Researcher: The target is FAD assembly factor SdhE, with the sequence: MAQQNAAGEDIAMRRKKIRYRAWHRGTREMDLVLGPFADEHTESMEEAELDRLETLMAEEDPHLLKWVMGQEVPPESVDVALLDRVIAEHKARVSK

The starting design is a 64-residue minibinder: SKERLREMLEEAVEEFKAEGIKLDEDELFYEFVKEVSKQPPNPGERALYDALTDVIFDYLKENQ

Modelled complex:
């Protein structure tokens, strides 16, 4: 019980930090790709899913942007399933 | 460096407290970005924002 309460508080802070990092990329384009995705999903993510998102967000933004634009194929190390979700939701958000 | 940024943050926080400013992640980030955004020669904006986010959230966690 106490461990779960402490873990819940730590994970809430972790989710908030991830959302903050997603919205402060230094370019408007990347903010708008990652920020709304993080806002929509981090509250429902367990730690393993948060690990995946943090790992994806740690990629360099010039590479991330080229992958989003379809100008470069991501390497095998990239979580393509998660990246495809990010891209698809971004496109749905801006085209509707 | 993060250590230098942490020292700068702690000094700025003392000024903010003296002025009665509420210390949360948005206020700290906004004010501190303004302080640091005078164009360091090397770091890209993302690397700077990542470091500021780390330092601010570590501070808030330690001082909750």

Modeller: All structures and binding outcomes here are computational predictions about the interface, not measurements.

Researcher: The template, meaning the best design so far, begins as the starting sequence. True or false: the binder replacement D50Q changes predicted binding very little.

Modeller: False; predicted binding deteriorates. D50, on binder helix 3, rests against target R21 and forms a salt bridge and a backbone hydrogen bond with it. The candidate has no reliable bound position. Glutamine can hydrogen-bond but is neutral, so the lost charge pairing is a likely cause.

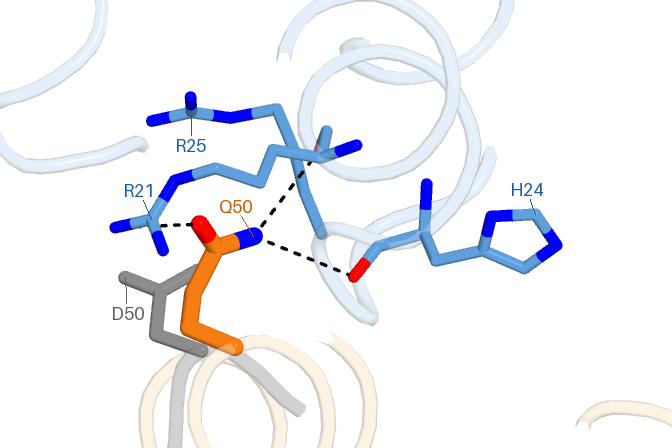
D50Q near target R21, H24 and R25, with the old side chain gray, the new one orange and target residues blue. These views use one predicted model apiece and draw its polar contacts as dashes; the text follows the consensus of the predictions, so the two can differ.

Researcher: Does F29S make the binder less effective in the predictions?

Modeller: Yes, less effective. F29, on helix 2, lies against target Y20 and H24. Serine is probably too small and polar to cover those rings, and the candidate cannot be placed with confidence.

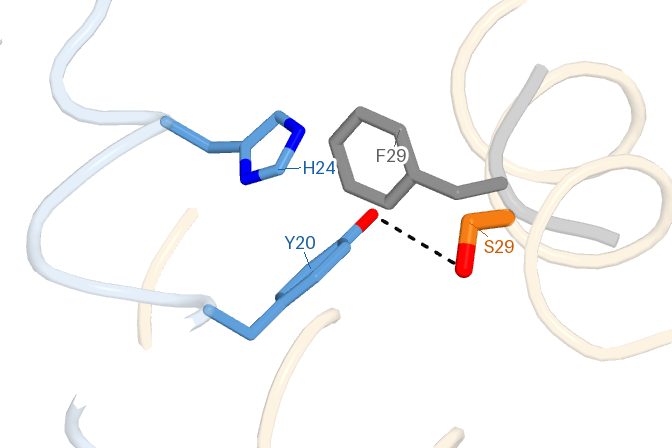
F29S beside target Y20 and H24.

Researcher: What is the expected outcome of F29S, R46N and D54G together?

Modeller: Probably diminished binding. On helix 3, R46 forms a salt bridge with target D61 and hydrogen-bonds to the backbone of target M57 and E59, while D54 pairs with target K17 and R21. Both charges go, along with the F29 ring, and glycine may loosen the helix. The new arrangement is uncertain, and each replacement's share is unknown.

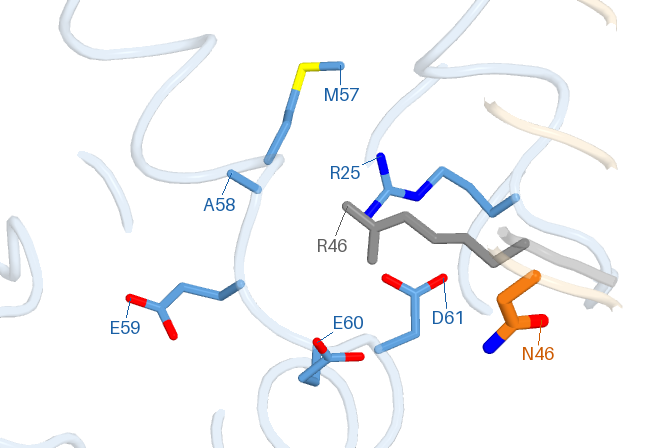
R46N laid onto the template's pose, near target R25 and M57 through D61.

Researcher: Do F32Y, E45M and R46Q compromise predicted binding relative to the template?

Modeller: Yes, they compromise it. F32, on helix 2, has no consistent target contact, and E45, on helix 3, only grazes target G26. R46 has the most to lose, including its salt bridge to target D61, but without a dependable pose or separate replacements, none can be singled out.

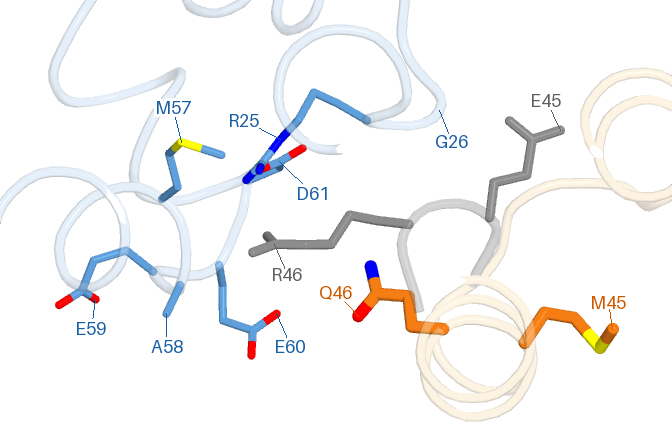
R46Q and E45M overlaid on the template's pose, with target R25, G26 and M57 through D61.

Researcher: Does F29D strengthen or weaken the modelled complex?

Modeller: It weakens it, leaving no clear binding geometry. Aspartate, like serine, offers no broad nonpolar face to target Y20 and H24. The two results suggest that this template relies on the packing its phenylalanine supplies.

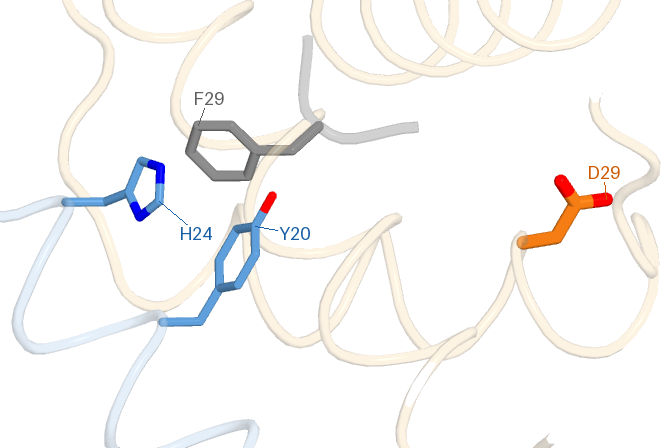
F29D superimposed on the template's pose, beside target Y20 and H24.

Researcher: True or false: Y49H makes little difference to predicted binding.

Modeller: False; predicted binding deteriorates. Y49, on helix 3, sits against target loop residues H24 and G26. Histidine is a smaller ring with different hydrogen bonding and may suit that spot poorly, though the candidate's placement is too uncertain to show why.

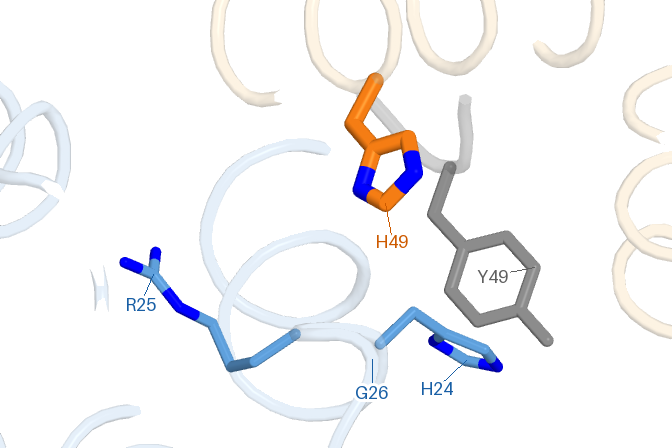
Y49H next to target H24, R25 and G26.

Researcher: Is D26I expected to make the binder less effective?

Modeller: Yes, less effective. D26, on helix 2, hydrogen-bonds to target Y20. An isoleucine side chain cannot make that bond, which may be why no convincing pose emerges on this template.

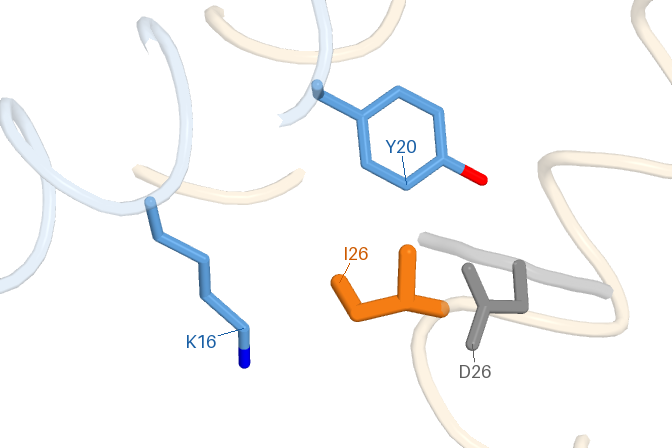
D26I laid onto the template's pose, near target K16 and Y20.

Researcher: What is the expected outcome of D54P?

Modeller: Probably unchanged binding, so the template stays. The salt bridges to target K17 and R21 disappear, and proline finds no lasting partner. The binder also shifts: E25, on helix 2, loses its salt bridge to target K16 and its packing against K16 and Y20, while binder A12 meets target Y20 and binder L60 meets target M13. These nonpolar contacts may offset the losses.

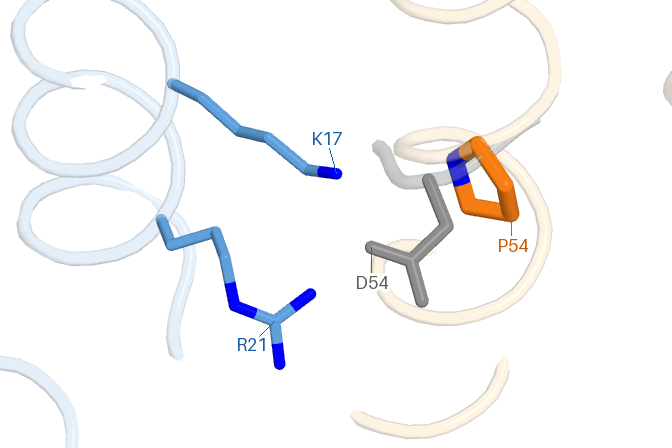
D54P with target K17 and R21.

Researcher: Does F57P compromise predicted binding?

Modeller: Yes, it does. F57, on helix 3, lies across target M13, K16, K17 and Y20, where even the lysines offer nonpolar stems to a ring. Proline removes that broad surface and can distort a helix. Either could explain why the candidate lacks a well-defined pose.

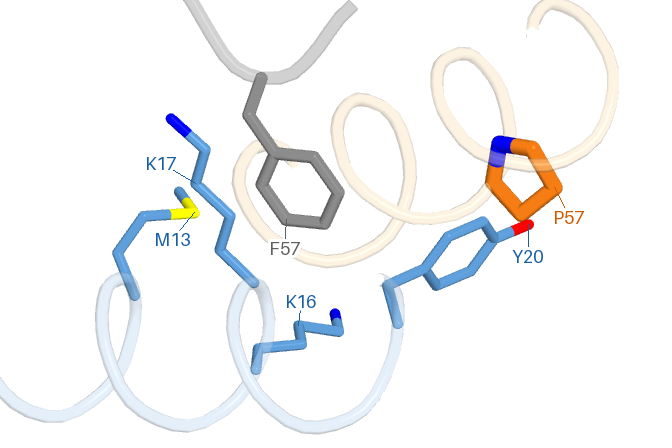
F57P overlaid on the template's pose, with target M13, K16, K17 and Y20.

Researcher: Do D26K, T53E and F57R strengthen or weaken the modelled complex?

Modeller: They weaken it. In the template, D26 bonds to target Y20, T53 on helix 3 touches target K17, and F57 covers the neighbouring patch. The new contacts cannot be read reliably. Losing the ring and adding positive charges near target lysines both look unfavorable, but their effects are not separated.

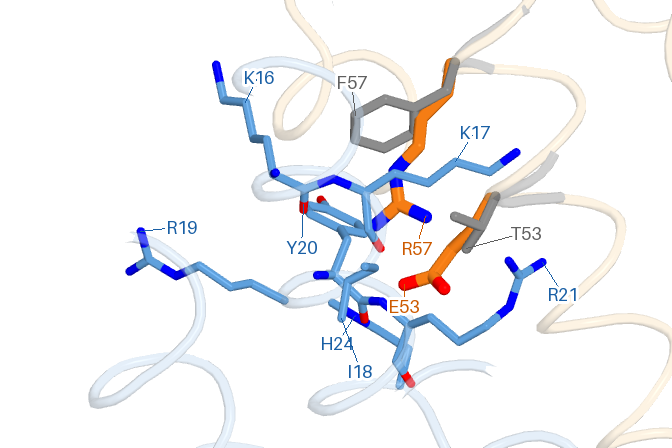
F57R and T53E superimposed on the template's pose, with target K16 through R21 and H24.

Researcher: True or false: R46K changes predicted binding very little.

Modeller: False; predicted binding improves greatly, and this candidate becomes the template. Lysine still touches target R25 and D61 and remains near the like charge of R25, but loses arginine's salt bridge and backbone hydrogen bonds. The local contacts therefore don't explain the gain.

Elsewhere, binder E25 lets go of target K16 and Y20, and helix 1 engages: E15 hydrogen-bonds to target H24, F16 lies against target Y20, and E19 forms a salt bridge with target K16. That rearrangement is a plausible source of the improvement.

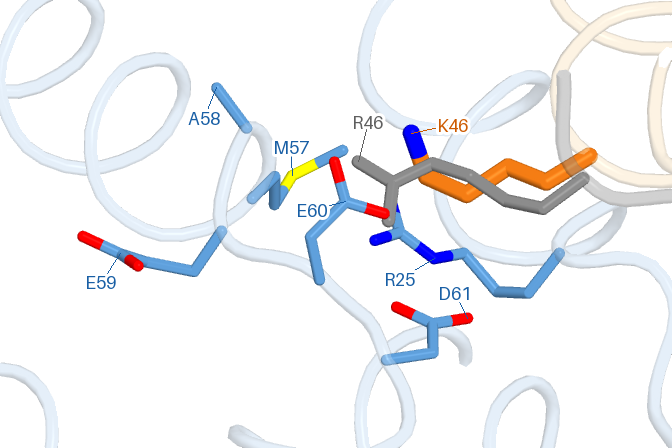
R46K near target R25 and M57 through D61.

Researcher: Are E19V, I56F and Q64E predicted to make this new template less effective?

Modeller: Yes, far less effective. Valine loses the salt bridge from E19 to target K16. I56, on helix 3, only brushes target Y20, and the larger phenylalanine gains no regular contact. At the binder's tail, Q64 trades a hydrogen bond with target D10 for a negative charge near target E9. Lost attraction and added repulsion may both contribute.

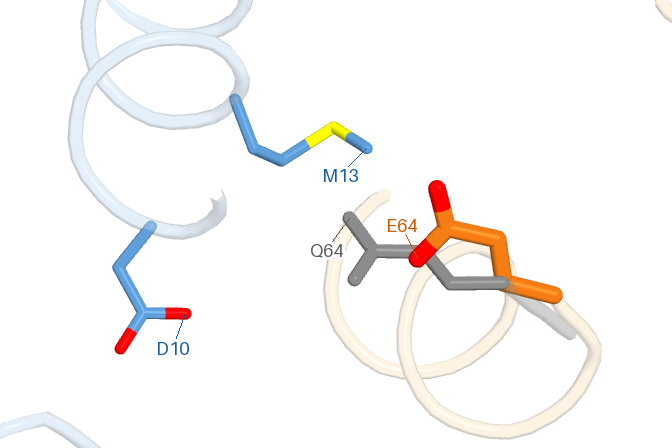
Q64E with target D10 and M13.

Researcher: What is the expected outcome of E15I, F16S and K46E?

Modeller: Probably much diminished binding, with no trustworthy pose. Isoleucine cannot reproduce the hydrogen bond from E15 to target H24, and serine lacks the ring that F16 sets against target K16 and Y20. Glutamate at 46 might suit target R25, but would also face acidic D61. Any of these replacements could be responsible.

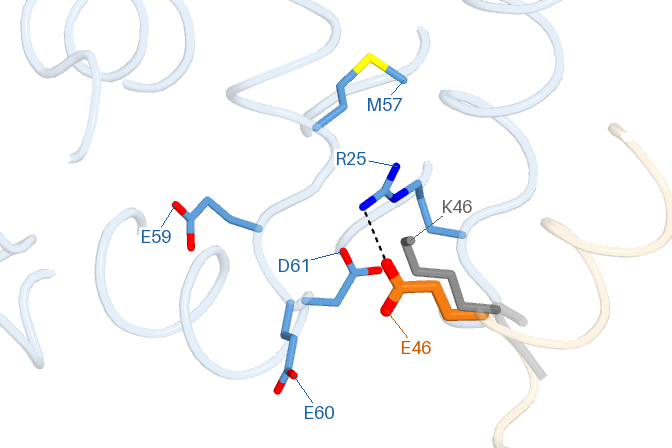
K46E near target R25, M57, E59, E60 and D61.

Researcher: Does L60A compromise predicted binding?

Modeller: Yes, it compromises it. L60, on helix 3, leans on target M13. Alanine keeps that contact but presumably buries less of the methionine. The hydrogen bond between binder E15 and target H24 is also lost.

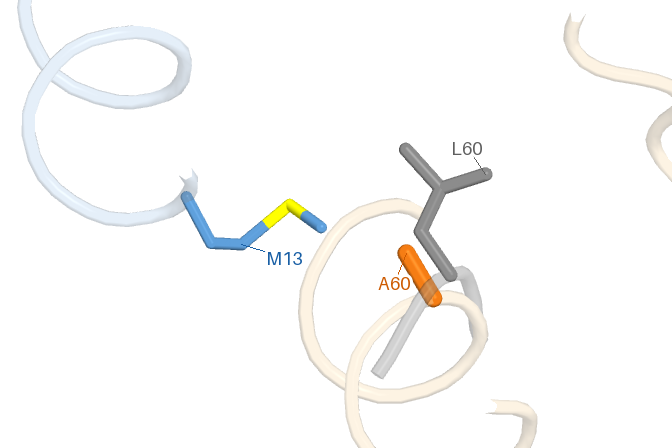
L60A beside target M13.

Researcher: Does K46Q strengthen or weaken the modelled complex?

Modeller: It weakens it greatly. Glutamine leaves target R25, stays against D61 and hydrogen-bonds to the backbone of E59 and D61. Binder Y49 gains contact with target R25, while binder L60 loses target M13. That loss may matter, but the contacts don't readily explain so large a drop.

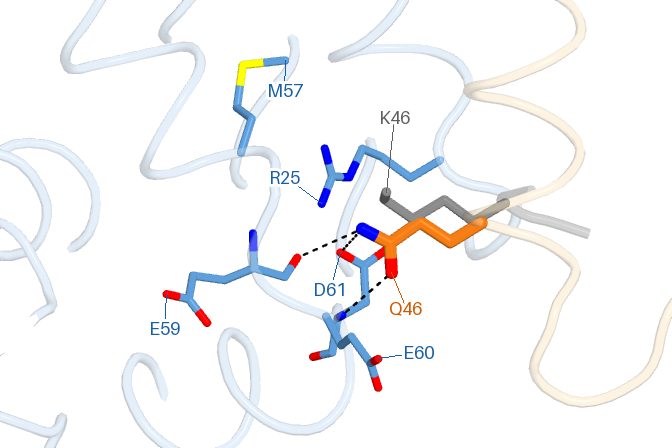
K46Q with target R25, M57, E59, E60 and D61.

Researcher: True or false: Y49Q changes predicted binding very little.

Modeller: True, and the template keeps its tyrosine. Glutamine holds on to target H24 and gives up G26, so a ring seems dispensable here. Histidine fares worse, but on the starting template, so the comparison is not direct.

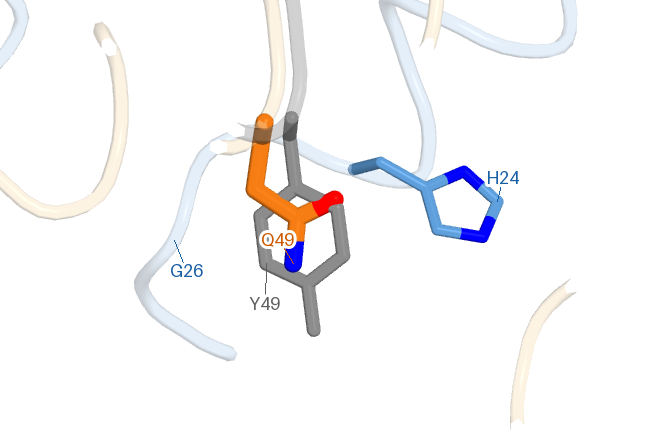
Y49Q beside target H24 and G26.

Researcher: Are D26E, Q39L and K46Q together expected to make the binder less effective?

Modeller: No, more effective, and this candidate becomes the template. Where lysine touches target R25 and D61, Q46 lies against target E60 and D61, hydrogen-bonds to the backbone of E59 and D61, and makes a further hydrogen bond to D61. Binder positions 26, on helix 2, and 39, in a loop, have no persistent target contact before or after.

Since K46Q alone is strongly unfavorable, the gain depends on one or both of its companions. They may alter how the binder folds or sits, but the contacts don't show how.

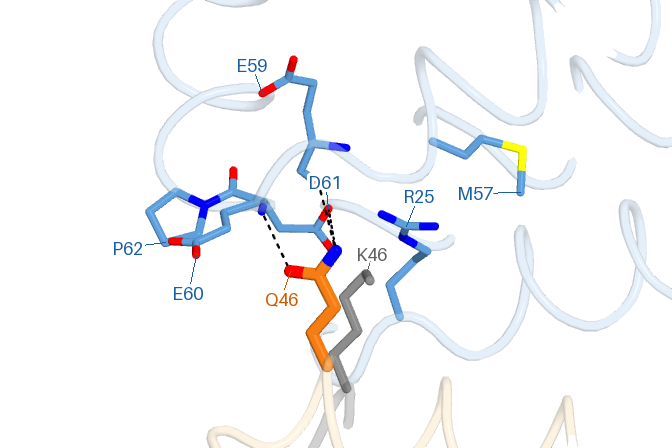
K46Q near target R25, M57 and E59 through P62.

Researcher: What is the expected outcome of Y49Q on this template?

Modeller: Probably unchanged binding, and the replacement is not carried forward. Contact with target H24 again survives while G26 is lost, suggesting that touching G26 adds little.

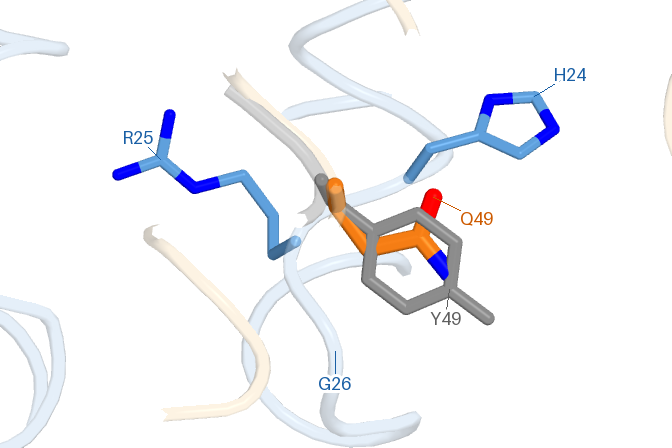
Y49Q with target H24, R25 and G26.

Researcher: Which design is best overall?

Modeller: The one carrying D26E, Q39L and R46Q relative to the start. Its predicted binding is far better than the starting design's, and its interface is modelled with confidence.

Its sequence is: SKERLREMLEEAVEEFKAEGIKLDEEELFYEFVKEVSKLPPNPGEQALYDALTDVIFDYLKENQ

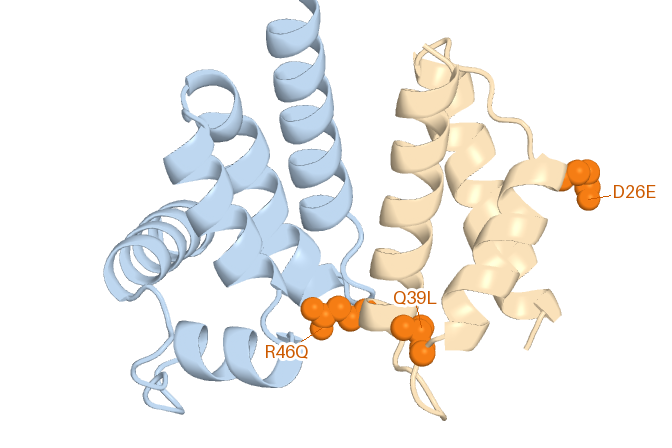
The whole final complex, with the target pale blue, the binder pale orange and the side chains changed by D26E, Q39L and R46Q as orange spheres.

Researcher: What does this target want from a binder?

Modeller: The predictions favor nonpolar packing along the target helix from M13 to Y20, flanked by acidic side chains. On the binder, that means aromatic F57 across the patch, F16 against target Y20, T53 against target K17 and Y20, and a substantial hydrophobic side chain at 60, which joins binder K61 on target M13. Binder E19, D50 and D54 pair with target K16, R21 and K17 respectively, although D54 is replaceable in the starting design with a shift in pose. Binder E15 adds hydrogen bonds to target Y20 and H24.

At the target's loops, binder position 49 accepts tyrosine or glutamine against H24 in the later templates. Position 46, facing target D61, depends on context: lysine is favored over arginine, and glutamine does better still only when accompanied by D26E and Q39L.

The predictions argue against neutralizing binder D50, shrinking L60 or putting proline at 57. On the starting design, they also disfavor small polar residues at 29, isoleucine at 26 and histidine at 49. More tentatively, since the evidence comes from combined replacements, they discourage stripping away the helix 1 contacts or placing like charges beside the target's lysines and acidic residues.